Substitutions in a nanobody designed against a bacterial DUF4440 domain-containing protein

The surface covered by the binder on its target, a bacterial DUF4440 domain-containing protein, was a patch of aromatic and aliphatic side chains from helices and strands, bordered by loops carrying polar and charged groups. The binder was a nanobody of 116 residues. All structures and outcomes described here were computed predictions, and none was tested by experiment.

Target sequence: MQDLIELENQGWQALTLVGEASKKFYSAVLHDDATIVFSGGIRISGKDKILESLATQPWKSFQIEDPQVISLSENARVFVYKVTAQREGSEPYVAFISSTYVLNNGTWKLILHQQTPL

Starting nanobody: QVQLVESGGGLVQPRGSLRLSCAASGFSVIHFIVSWYRQAPGKEREMVSTITPRRDITNYSDSVKGRFTISRDNAKNTVYLHMNSLKPEDTAVYYCNAMMPLIDPWGQGTQVTVSS

This is the structural model for those sequences.
């Protein structure tokens, strides 16, 4: 049984690495019907479109704070937290994140990811 | 489709000026930290300037402070880098970025060459 906090942390760790690490991770974790939402009118729907849009430049660091898991059912959970992400030379990115996971054949899949910048 | 497109680069003499443009489509730049970076041959990509959302707080690397100015035109959904007093060491490909962890869009870059 996967720990959702660790799974979310692995996603952020993959974003700190060069090359294909994030694409490999999210290719395994994304639900086929996944959607990402940002402010400013951004909505990216579908696993393939999300994978095509993934960052190609690594981040320096991140920190997850105030994690909370909300169990909707045995098969659906929401992970809510605050992230601070750092890139060298710039102000940090600070946001509230919600990530919705569904259990699919014994494996948790990310189906909705929303970021609300502070 | 989230996209950034840089333009305005070129060949310029020392002490000259250029204005770079970063045009965004598929989202509104006012909601994000937008940054200019540059990458000279054989060097890592480095931050040049940032502009914050709403309040337009700007920051500059020490190497460009006083010479470069970042600005945003929300009606045109475009961020600019006004470069003055250019030096040969400013020669680089200049990229813009909107700060969105996970998708983290970057433009294709625009070449600035300052002759020596």
């Amino acid at each position: 049984m996967q720990d959702l906090i660790e799974l979310e942390n692995q996603g952020w760790q993959a974003l700190t690495l060069v090359g294909e690490a994030s694409k490999k991770f999210y290719s395994a974790v994304l639900h086929d019907d996944a959607t990402i939402v940002f402010s400013g009118g951004i909505r990216i729907s579908g696993k393939d479109k999300i994978l095509e849009s993934l960052a190609t430049q690594p981040w320096k660091s991140f920190q997850i704070e105030d994690p909370q898991v909300i169990s909707l059912s045995e098969n659906a959970r929401v992970f809510v937290y605050k992230v601070t992400a750092q890139r060298e030379g710039s102000e940090p990115y600070v946001a509230f994140i919600s990530s919705t996971y569904v259990l699919n054949n014994g494996t948790w899949k990310l189906i909705l990811h929303q970021q609300t910048p502070l | 489709q989230v996209q950034l497109v840089e333009s305005g680069g070129g060949l310029v003499q020392p002490r000259g000026s250029l204005r770079l443009s970063c045009a965004a489509s598929g989202f509104s730049v006012i909601h994000f930290i937008v940054s200019w970076y540059r990458q000279a041959p054989g060097k890592e990509r480095e931050m040049v300037s940032t502009i914050t959302p709403r309040r337009d707080i700007t920051n500059y690397s020490d190497s460009v402070k006083g010479r470069f100015t970042i600005s945003r035109d929300n009606a045109k959904n475009t961020v600019y880098l006004h470069m003055n007093s250019l030096k040969p060491e400013d020669t680089a490909v200049y990229y813009c970025n909107a700060m969105m962890p996970l998708i983290d869009p970057w433009g294709q870059g625009t070449q600035v060459t300052v002759s020596s």

Residues were numbered sequentially along each chain, not by an antibody scheme. The nanobody's third binding loop, CDR3, lay on the hydrophobic patch, while CDR1 reached target S39 to I42 and CDR2 met the loop around target S90. Each trial altered the best design so far, called the parent, and was compared with it.

Trial 1 made D104E in CDR3, where the aspartate packed against target A55 and W59 and formed a salt bridge with target R87. The substitution was predicted to be affinity-reducing. Glutamate keeps the charge and adds one methylene, but the variant could not be placed reliably on the target, so the cause remained unclear.

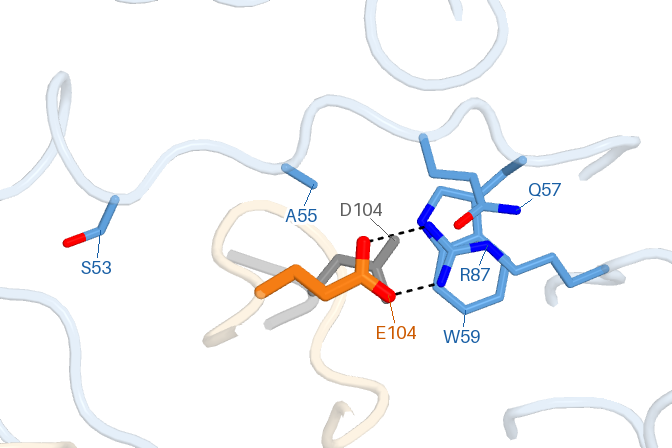
D104E is shown near target A55, W59 and R87, with the old side chain gray, the new one orange and target residues blue. Dashes in these pictures mark polar contacts in a single prediction; the description keeps to bonds found in a majority of the models.

Trial 2 made G26M+P101K. Binder G26 in CDR1 only grazed target G41 and I42, whereas P101 in CDR3 sat against target W12, W59 and Y93, its backbone hydrogen-bonded to target Q115. Relative to the parent, the pair greatly weakened the predicted association. No dependable binding geometry emerged. A charged lysine among aromatic rings was a plausible liability, although the methionine could also have contributed.

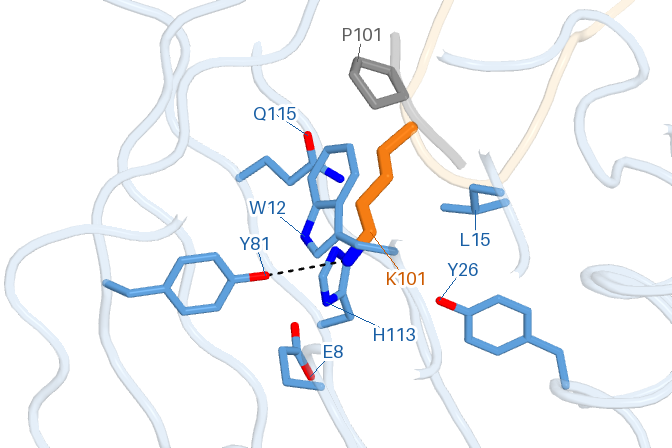
P101K is shown with target W12, Y26 and Q115.

Trial 3 made P101L+D104W, replacing both the proline on the target's aromatic patch and the aspartate paired with target R87. In silico, the pair lowered affinity sharply. The variant's placement was uncertain, but it had added bulk at both positions and removed the charge needed for the salt bridge, either of which could have been costly.

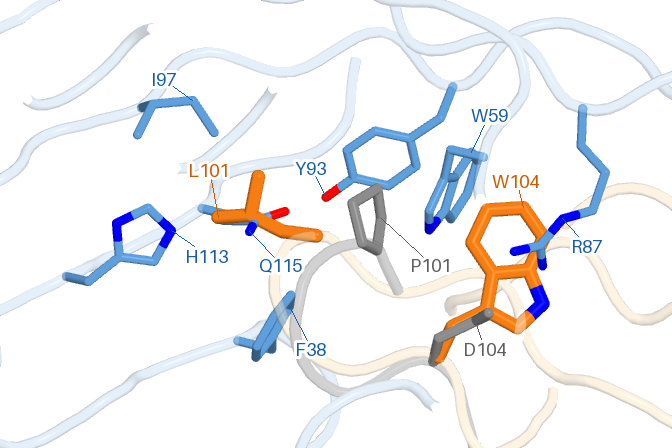
P101L+D104W is laid onto the parent's pose, beside target W59, R87 and Y93.

Trial 4 made P101I+L102W. Next to the proline and its aromatic partners, binder L102 touched target Y26, I36, L54 and H113 and shared a backbone hydrogen bond with target A55. The variant's predicted affinity sank below the parent's. With no trustworthy pose, crowding by two larger side chains could only be a tentative explanation.

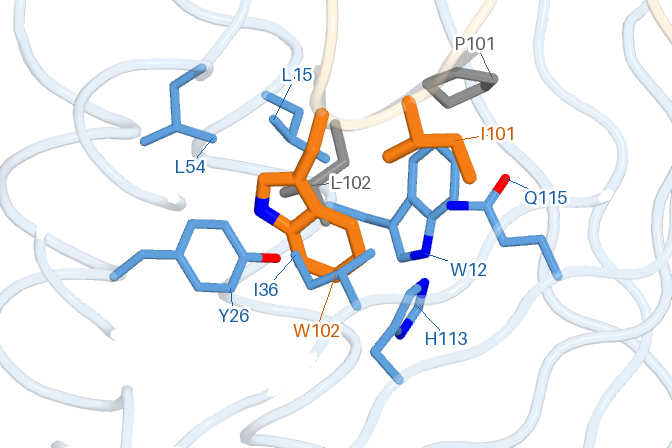
P101I+L102W is shown among target W12, Y26, I36 and H113.

Trial 5 made T52S+P101G, trimming a CDR2 threonine that just brushed target E91 and removing the proline ring from target W12, W59 and Y93. Following these substitutions, the target was predicted to be bound about as well as by the parent. Binder S52 had no steady contact, and the G101 backbone hydrogen-bonded to target W59. Binder F32, Y37 and L102 gained contacts with target P117, Q57 and L15, respectively, perhaps offsetting the lost ring. The starting design remained the parent.

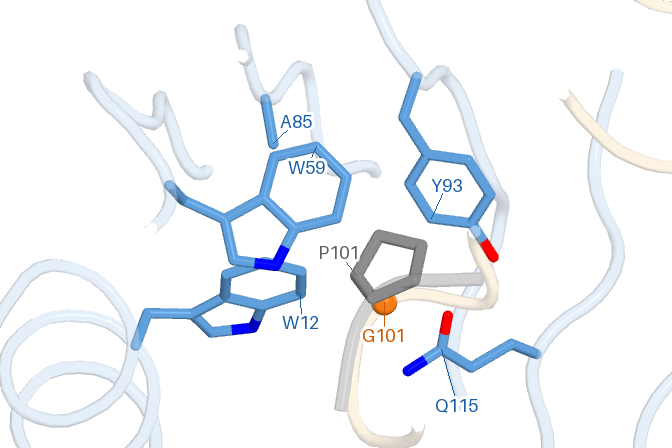
P101G is shown with target W12, W59 and Y93.

Trial 6 made F27Y+D104E. Binder F27 in CDR1 rested on target I42, and D104 held the salt bridge to target R87. Introduced into the parent, the pair produced a loss in predicted binding. The complex was too uncertain to interpret. Because D104E alone had already set this parent back, the effect of the tyrosine hydroxyl was unresolved.

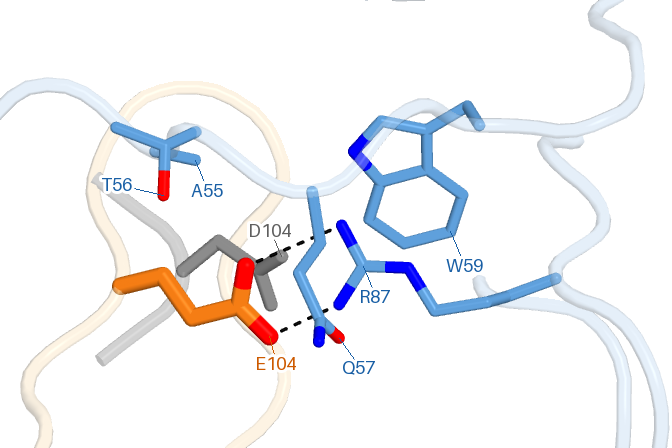
D104E is shown beside target A55, Q57 and R87.

Trial 7 made F32W+P101G. Binder F32 in CDR1 lay against target S39 and I42, and P101 against the aromatic patch. The pair was predicted to be affinity-enhancing, and the variant became the parent. W32 kept the old contacts, extended to target F38, Y93 and P117, and hydrogen-bonded to the backbone of target S39. G101 again bonded to target W59. Binder N59 gained a hydrogen bond to target E91 and D104 one to the target Q57 backbone, while L102 and I103 let go of target I36 and I44, respectively.

An indole offers a broader face than a phenyl ring, plus an NH donor, which probably suited this meeting of hydrophobic side chains and exposed backbone. F32W was never tried alone, however, and the flexible glycine may have helped.

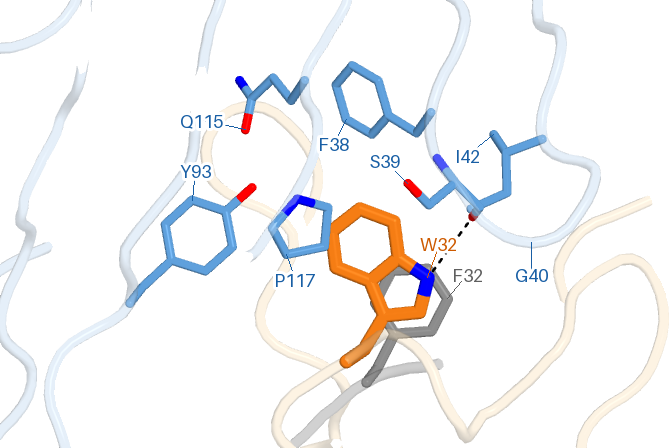
F32W is shown with target F38, S39, Y93 and P117.

Trial 8 made F27L+I33R in CDR1, where F27 touched target I42 and I33 now touched target Y93. Compared with the parent, the pair weakened the modelled association. R33 formed a salt bridge with target E91, but L27 scarcely reached target I42, binder V2 lost that residue too, and W32 lost its hydrogen bond to target S39. Loosening along this edge may have outweighed both the new ion pair and some added CDR3 packing.

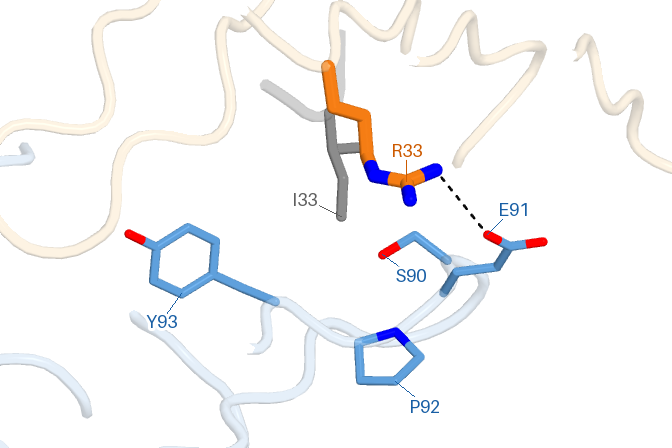
I33R is shown beside target E91 and Y93.

Trial 9 made F27W+T52S, at binder residues resting on target I42 and E91, respectively. In silico, the pair raised affinity, and both substitutions were carried forward. W27 and S52 kept the same partners. Binder V2 gained packing with target I44 and W106 a hydrogen bond to target T56, while binder N59 lost its bond to target E91. The larger ring may have seated the nanobody better over target I42 and I44, though its effect was not separated from the serine's.

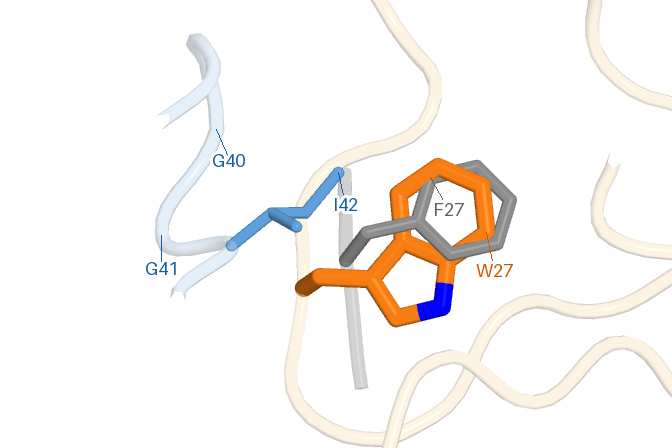
F27W is shown with target G40, G41 and I42.

Trial 10 made S28K+G101Y. Binder S28 lay against target G40, the two joined by a backbone hydrogen bond, and G101 bonded to target W59. The variant's predicted affinity fell far below the parent's. No reliable arrangement of the complex was found. A tyrosine in place of glycine might have distorted CDR3, but the lysine could not be excluded as a cause.

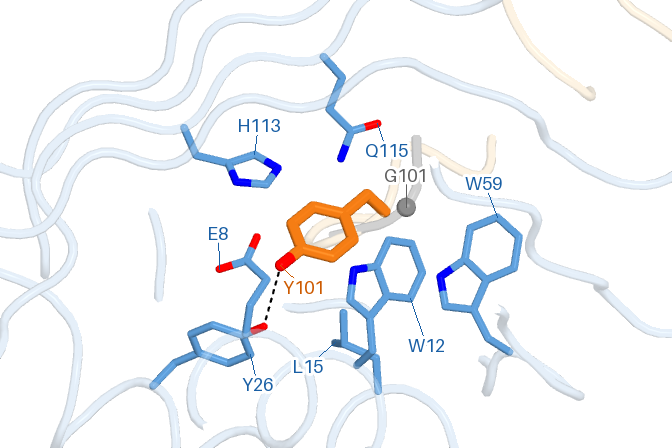
G101Y is shown among target W12, L15, Y26 and W59.

Trial 11 made N97Q+D104I. Binder N97 barely reached target R87, whereas D104 formed a salt bridge with it, touched target A55 and hydrogen-bonded to the backbone of target S53, T56 and Q57. After these substitutions, the target was expected to be bound far worse than by the parent. Q97 bonded to target Q57, but I104 merely leaned on target A55 and R87, and binder W106 lost its bond to target T56. Isoleucine cannot balance an arginine's charge, so the lost polar network was a likely contributor.

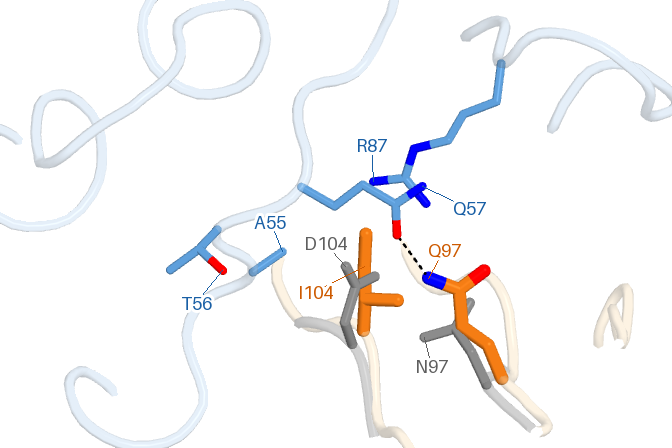
N97Q+D104I is shown with target A55, T56, Q57 and R87.

Trial 12 made G101F+L102I. Binder G101 offered only its backbone bond to target W59, while L102 touched target L15, Y26 and L54 and bonded to the target A55 backbone. Placed in the parent, the pair produced a large loss in computed binding. Both backbone bonds survived, and F101 packed among target W12, L15, W59, A85 and Y93. I102 kept target Y26 but exchanged its other packing partners for target W12, I36 and H113. Binder R54 lost target L118, and W106 its bond to target T56. The ring or the branched isoleucine may have strained the loop despite the added hydrophobic contact.

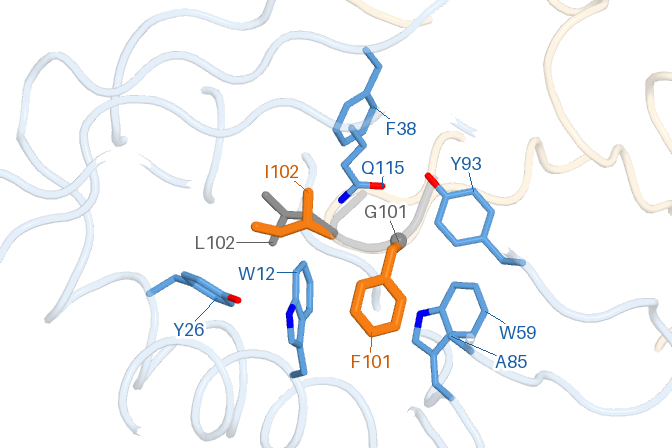
G101F+L102I is shown among target W12, Y26, W59 and Y93.

Trial 13 made D104E on the current parent, in which the aspartate engaged target R87, A55 and the backbone of target S53, T56 and Q57. The substitution was predicted to be affinity-enhancing and was kept. E104 retained the salt bridge, the packing on target A55 and the backbone bond to target S53. The bonds to target T56 and Q57 disappeared, so the contacts did not explain the gain. The same substitution had harmed the starting design, suggesting that the longer acid fitted only after the intervening changes.

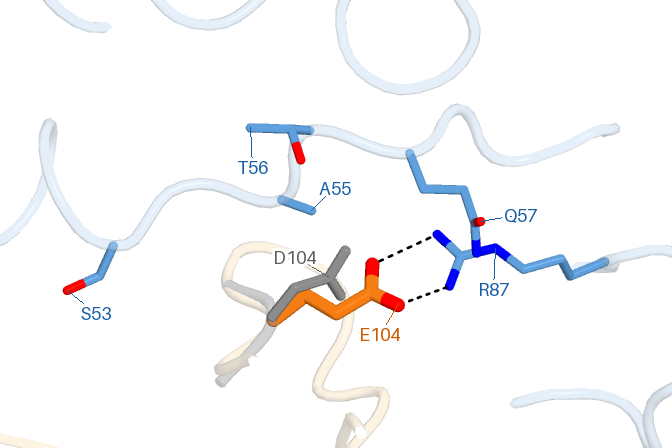
D104E is shown with target S53, A55 and R87.

Trial 14 made D56S+I57T in CDR2. Binder D56 had no lasting contact with the target, and I57 rested on target E91. Relative to the parent, the pair weakened the predicted association. T57 still touched target E91 and added a hydrogen bond to it, while S56 stayed out of contact, leaving no evident cause at the interface.

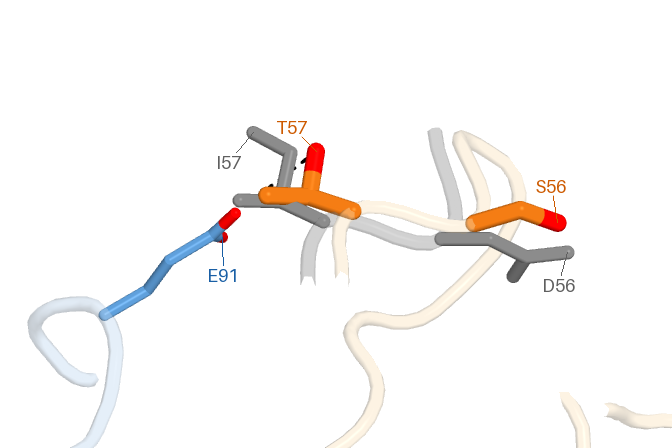
D56S+I57T is shown beside target E91.

Trial 15 made D56S alone, at the same noncontacting position. In silico, it lowered affinity. The serine likewise made no steady contact, but binder S52 lost target E91 and binder N59 lost target G89. The aspartate may have supported the shape of CDR2 or its electrostatics, and its removal could also account for the preceding result.

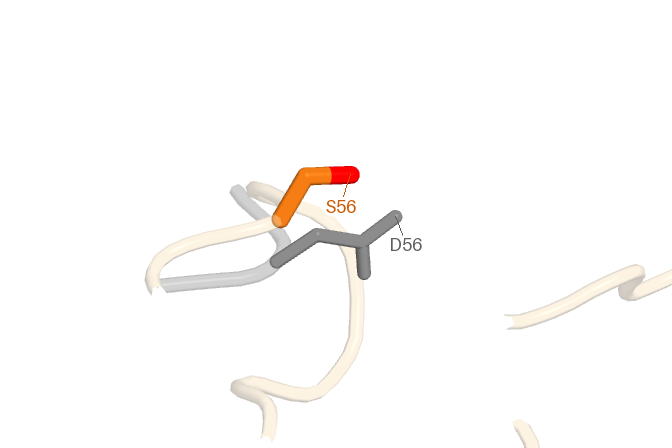
D56S is shown with no target residue close enough to be drawn.

Trial 16 made T50K in CDR2, where the threonine hydrogen-bonded to the backbone of target G89 and touched target S90. The variant's predicted affinity dropped far below the parent's. K50 bonded instead to the target E88 backbone, and binder I33 and M47 lost target Y93 and G89, respectively. Although new hydrogen bonds appeared elsewhere, lysine was probably too long for a position so near the target's main chain.

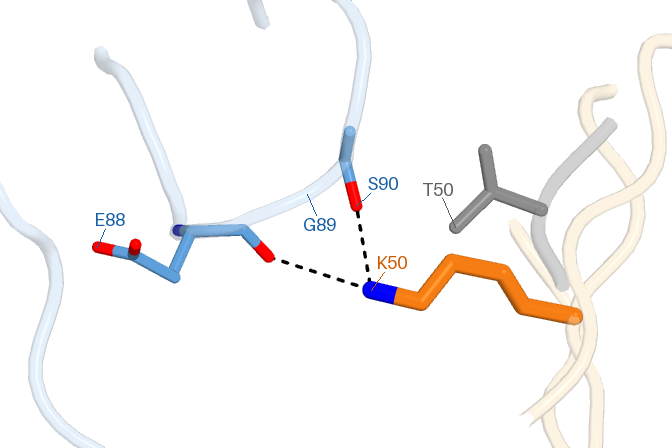
T50K is shown with target E88, G89 and S90.

Trial 17 made V29L+I30R, at CDR1 residues that did not steadily touch the target. Following these substitutions, the target was predicted to be bound much less well than by the parent. Neither new residue made stable contact, but binder W32 lost its packing with target S39, Y93 and P117, which binder H31 and M100 picked up. The original pair had probably helped to hold CDR1 in a shape that presented the tryptophan.

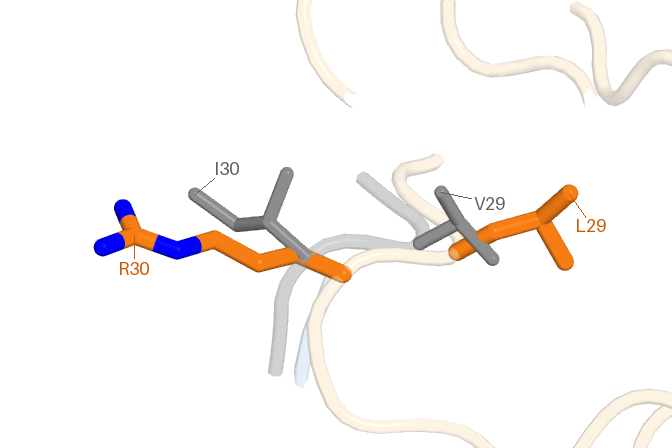
V29L+I30R is shown with no target residue near enough to appear.

Trial 18 made S52N+G101L. Binder S52 touched target E91, and G101 bonded through its backbone to target W59. Introduced into the parent, the pair produced a large loss in modelled binding. N52 added a hydrogen bond to target E91. L101 packed among target W12, L15, W59, V83 and Y93, and its backbone bond moved to target Q115. Binder I33, Y37 and N59 lost packing contacts, suggesting that filling the center disturbed the edges, although the asparagine's share was unknown.

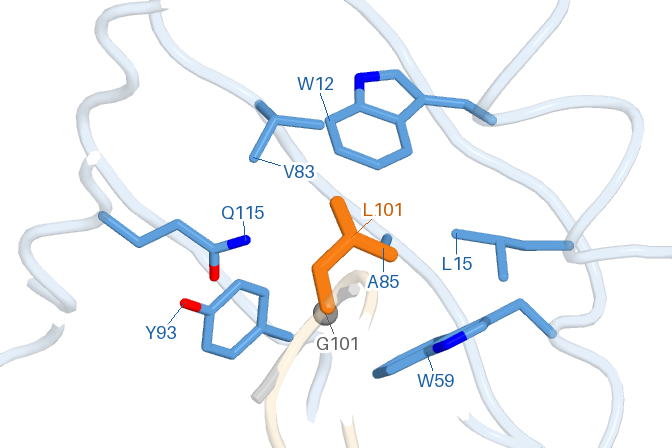
G101L is shown among target W12, L15, W59, V83 and Y93.

Trial 19 made I33R+N59Y, at binder residues lying against target Y93 and G89, respectively. The pair was predicted to be strongly affinity-reducing. Y59 stayed on target G89, while R33 lay along target S90 and E91 and bonded to the latter's backbone. Binder T50 and S52 lost their packing with those same residues, so the arginine may have displaced CDR2 from this loop.

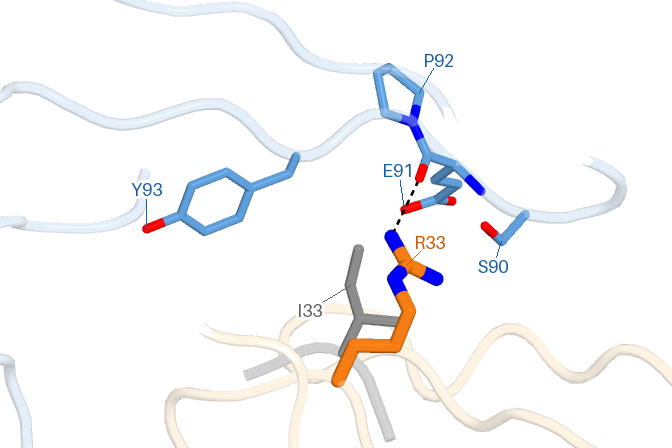
I33R is shown with target S90, E91, P92 and Y93.

The best design was the variant from trial 13, carrying F27W+F32W+T52S+P101G+D104E. It was predicted to bind far better than the starting nanobody, and its interface was modelled with confidence.

Final nanobody: QVQLVESGGGLVQPRGSLRLSCAASGWSVIHWIVSWYRQAPGKEREMVSTISPRRDITNYSDSVKGRFTISRDNAKNTVYLHMNSLKPEDTAVYYCNAMMGLIEPWGQGTQVTVSS

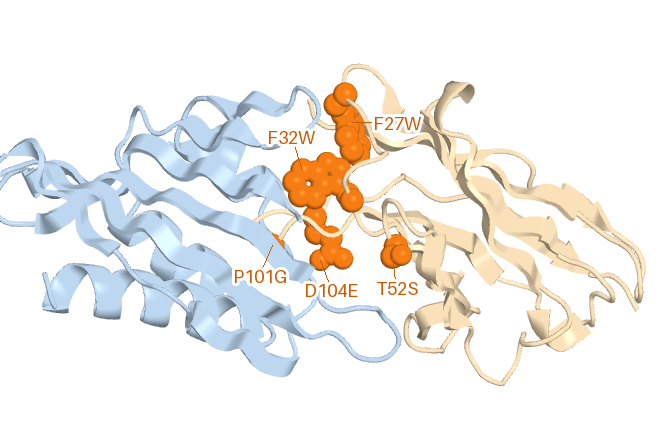
The whole final complex is shown with the target pale blue, the binder pale orange and the side chains that differ from the start as orange spheres.

Overall, the predictions favored large aromatics in CDR1, with W27 over target I42 and W32 spanning target F38, S39, I42, Y93 and P117, though each arrived with a second substitution. In CDR3 they favored hydrophobic M99, M100, L102 and I103 around a compact residue at 101, with backbone hydrogen bonds to target S53, A55 and W59. Binder position 104 did best with an acid facing target R87, the preferred length depending on the rest of the design. Small polar residues at binder positions 50 and 52 suited the target loop from G89 to E91.

The predictions disfavored every variant with a residue larger than proline at binder position 101, a hydrophobic residue at 104 or arginine at 33, all tried only in pairs, as well as lysine at 50. They also favored leaving binder V29, I30 and D56 in place, since these residues appeared to support the binding loops without steadily touching the target.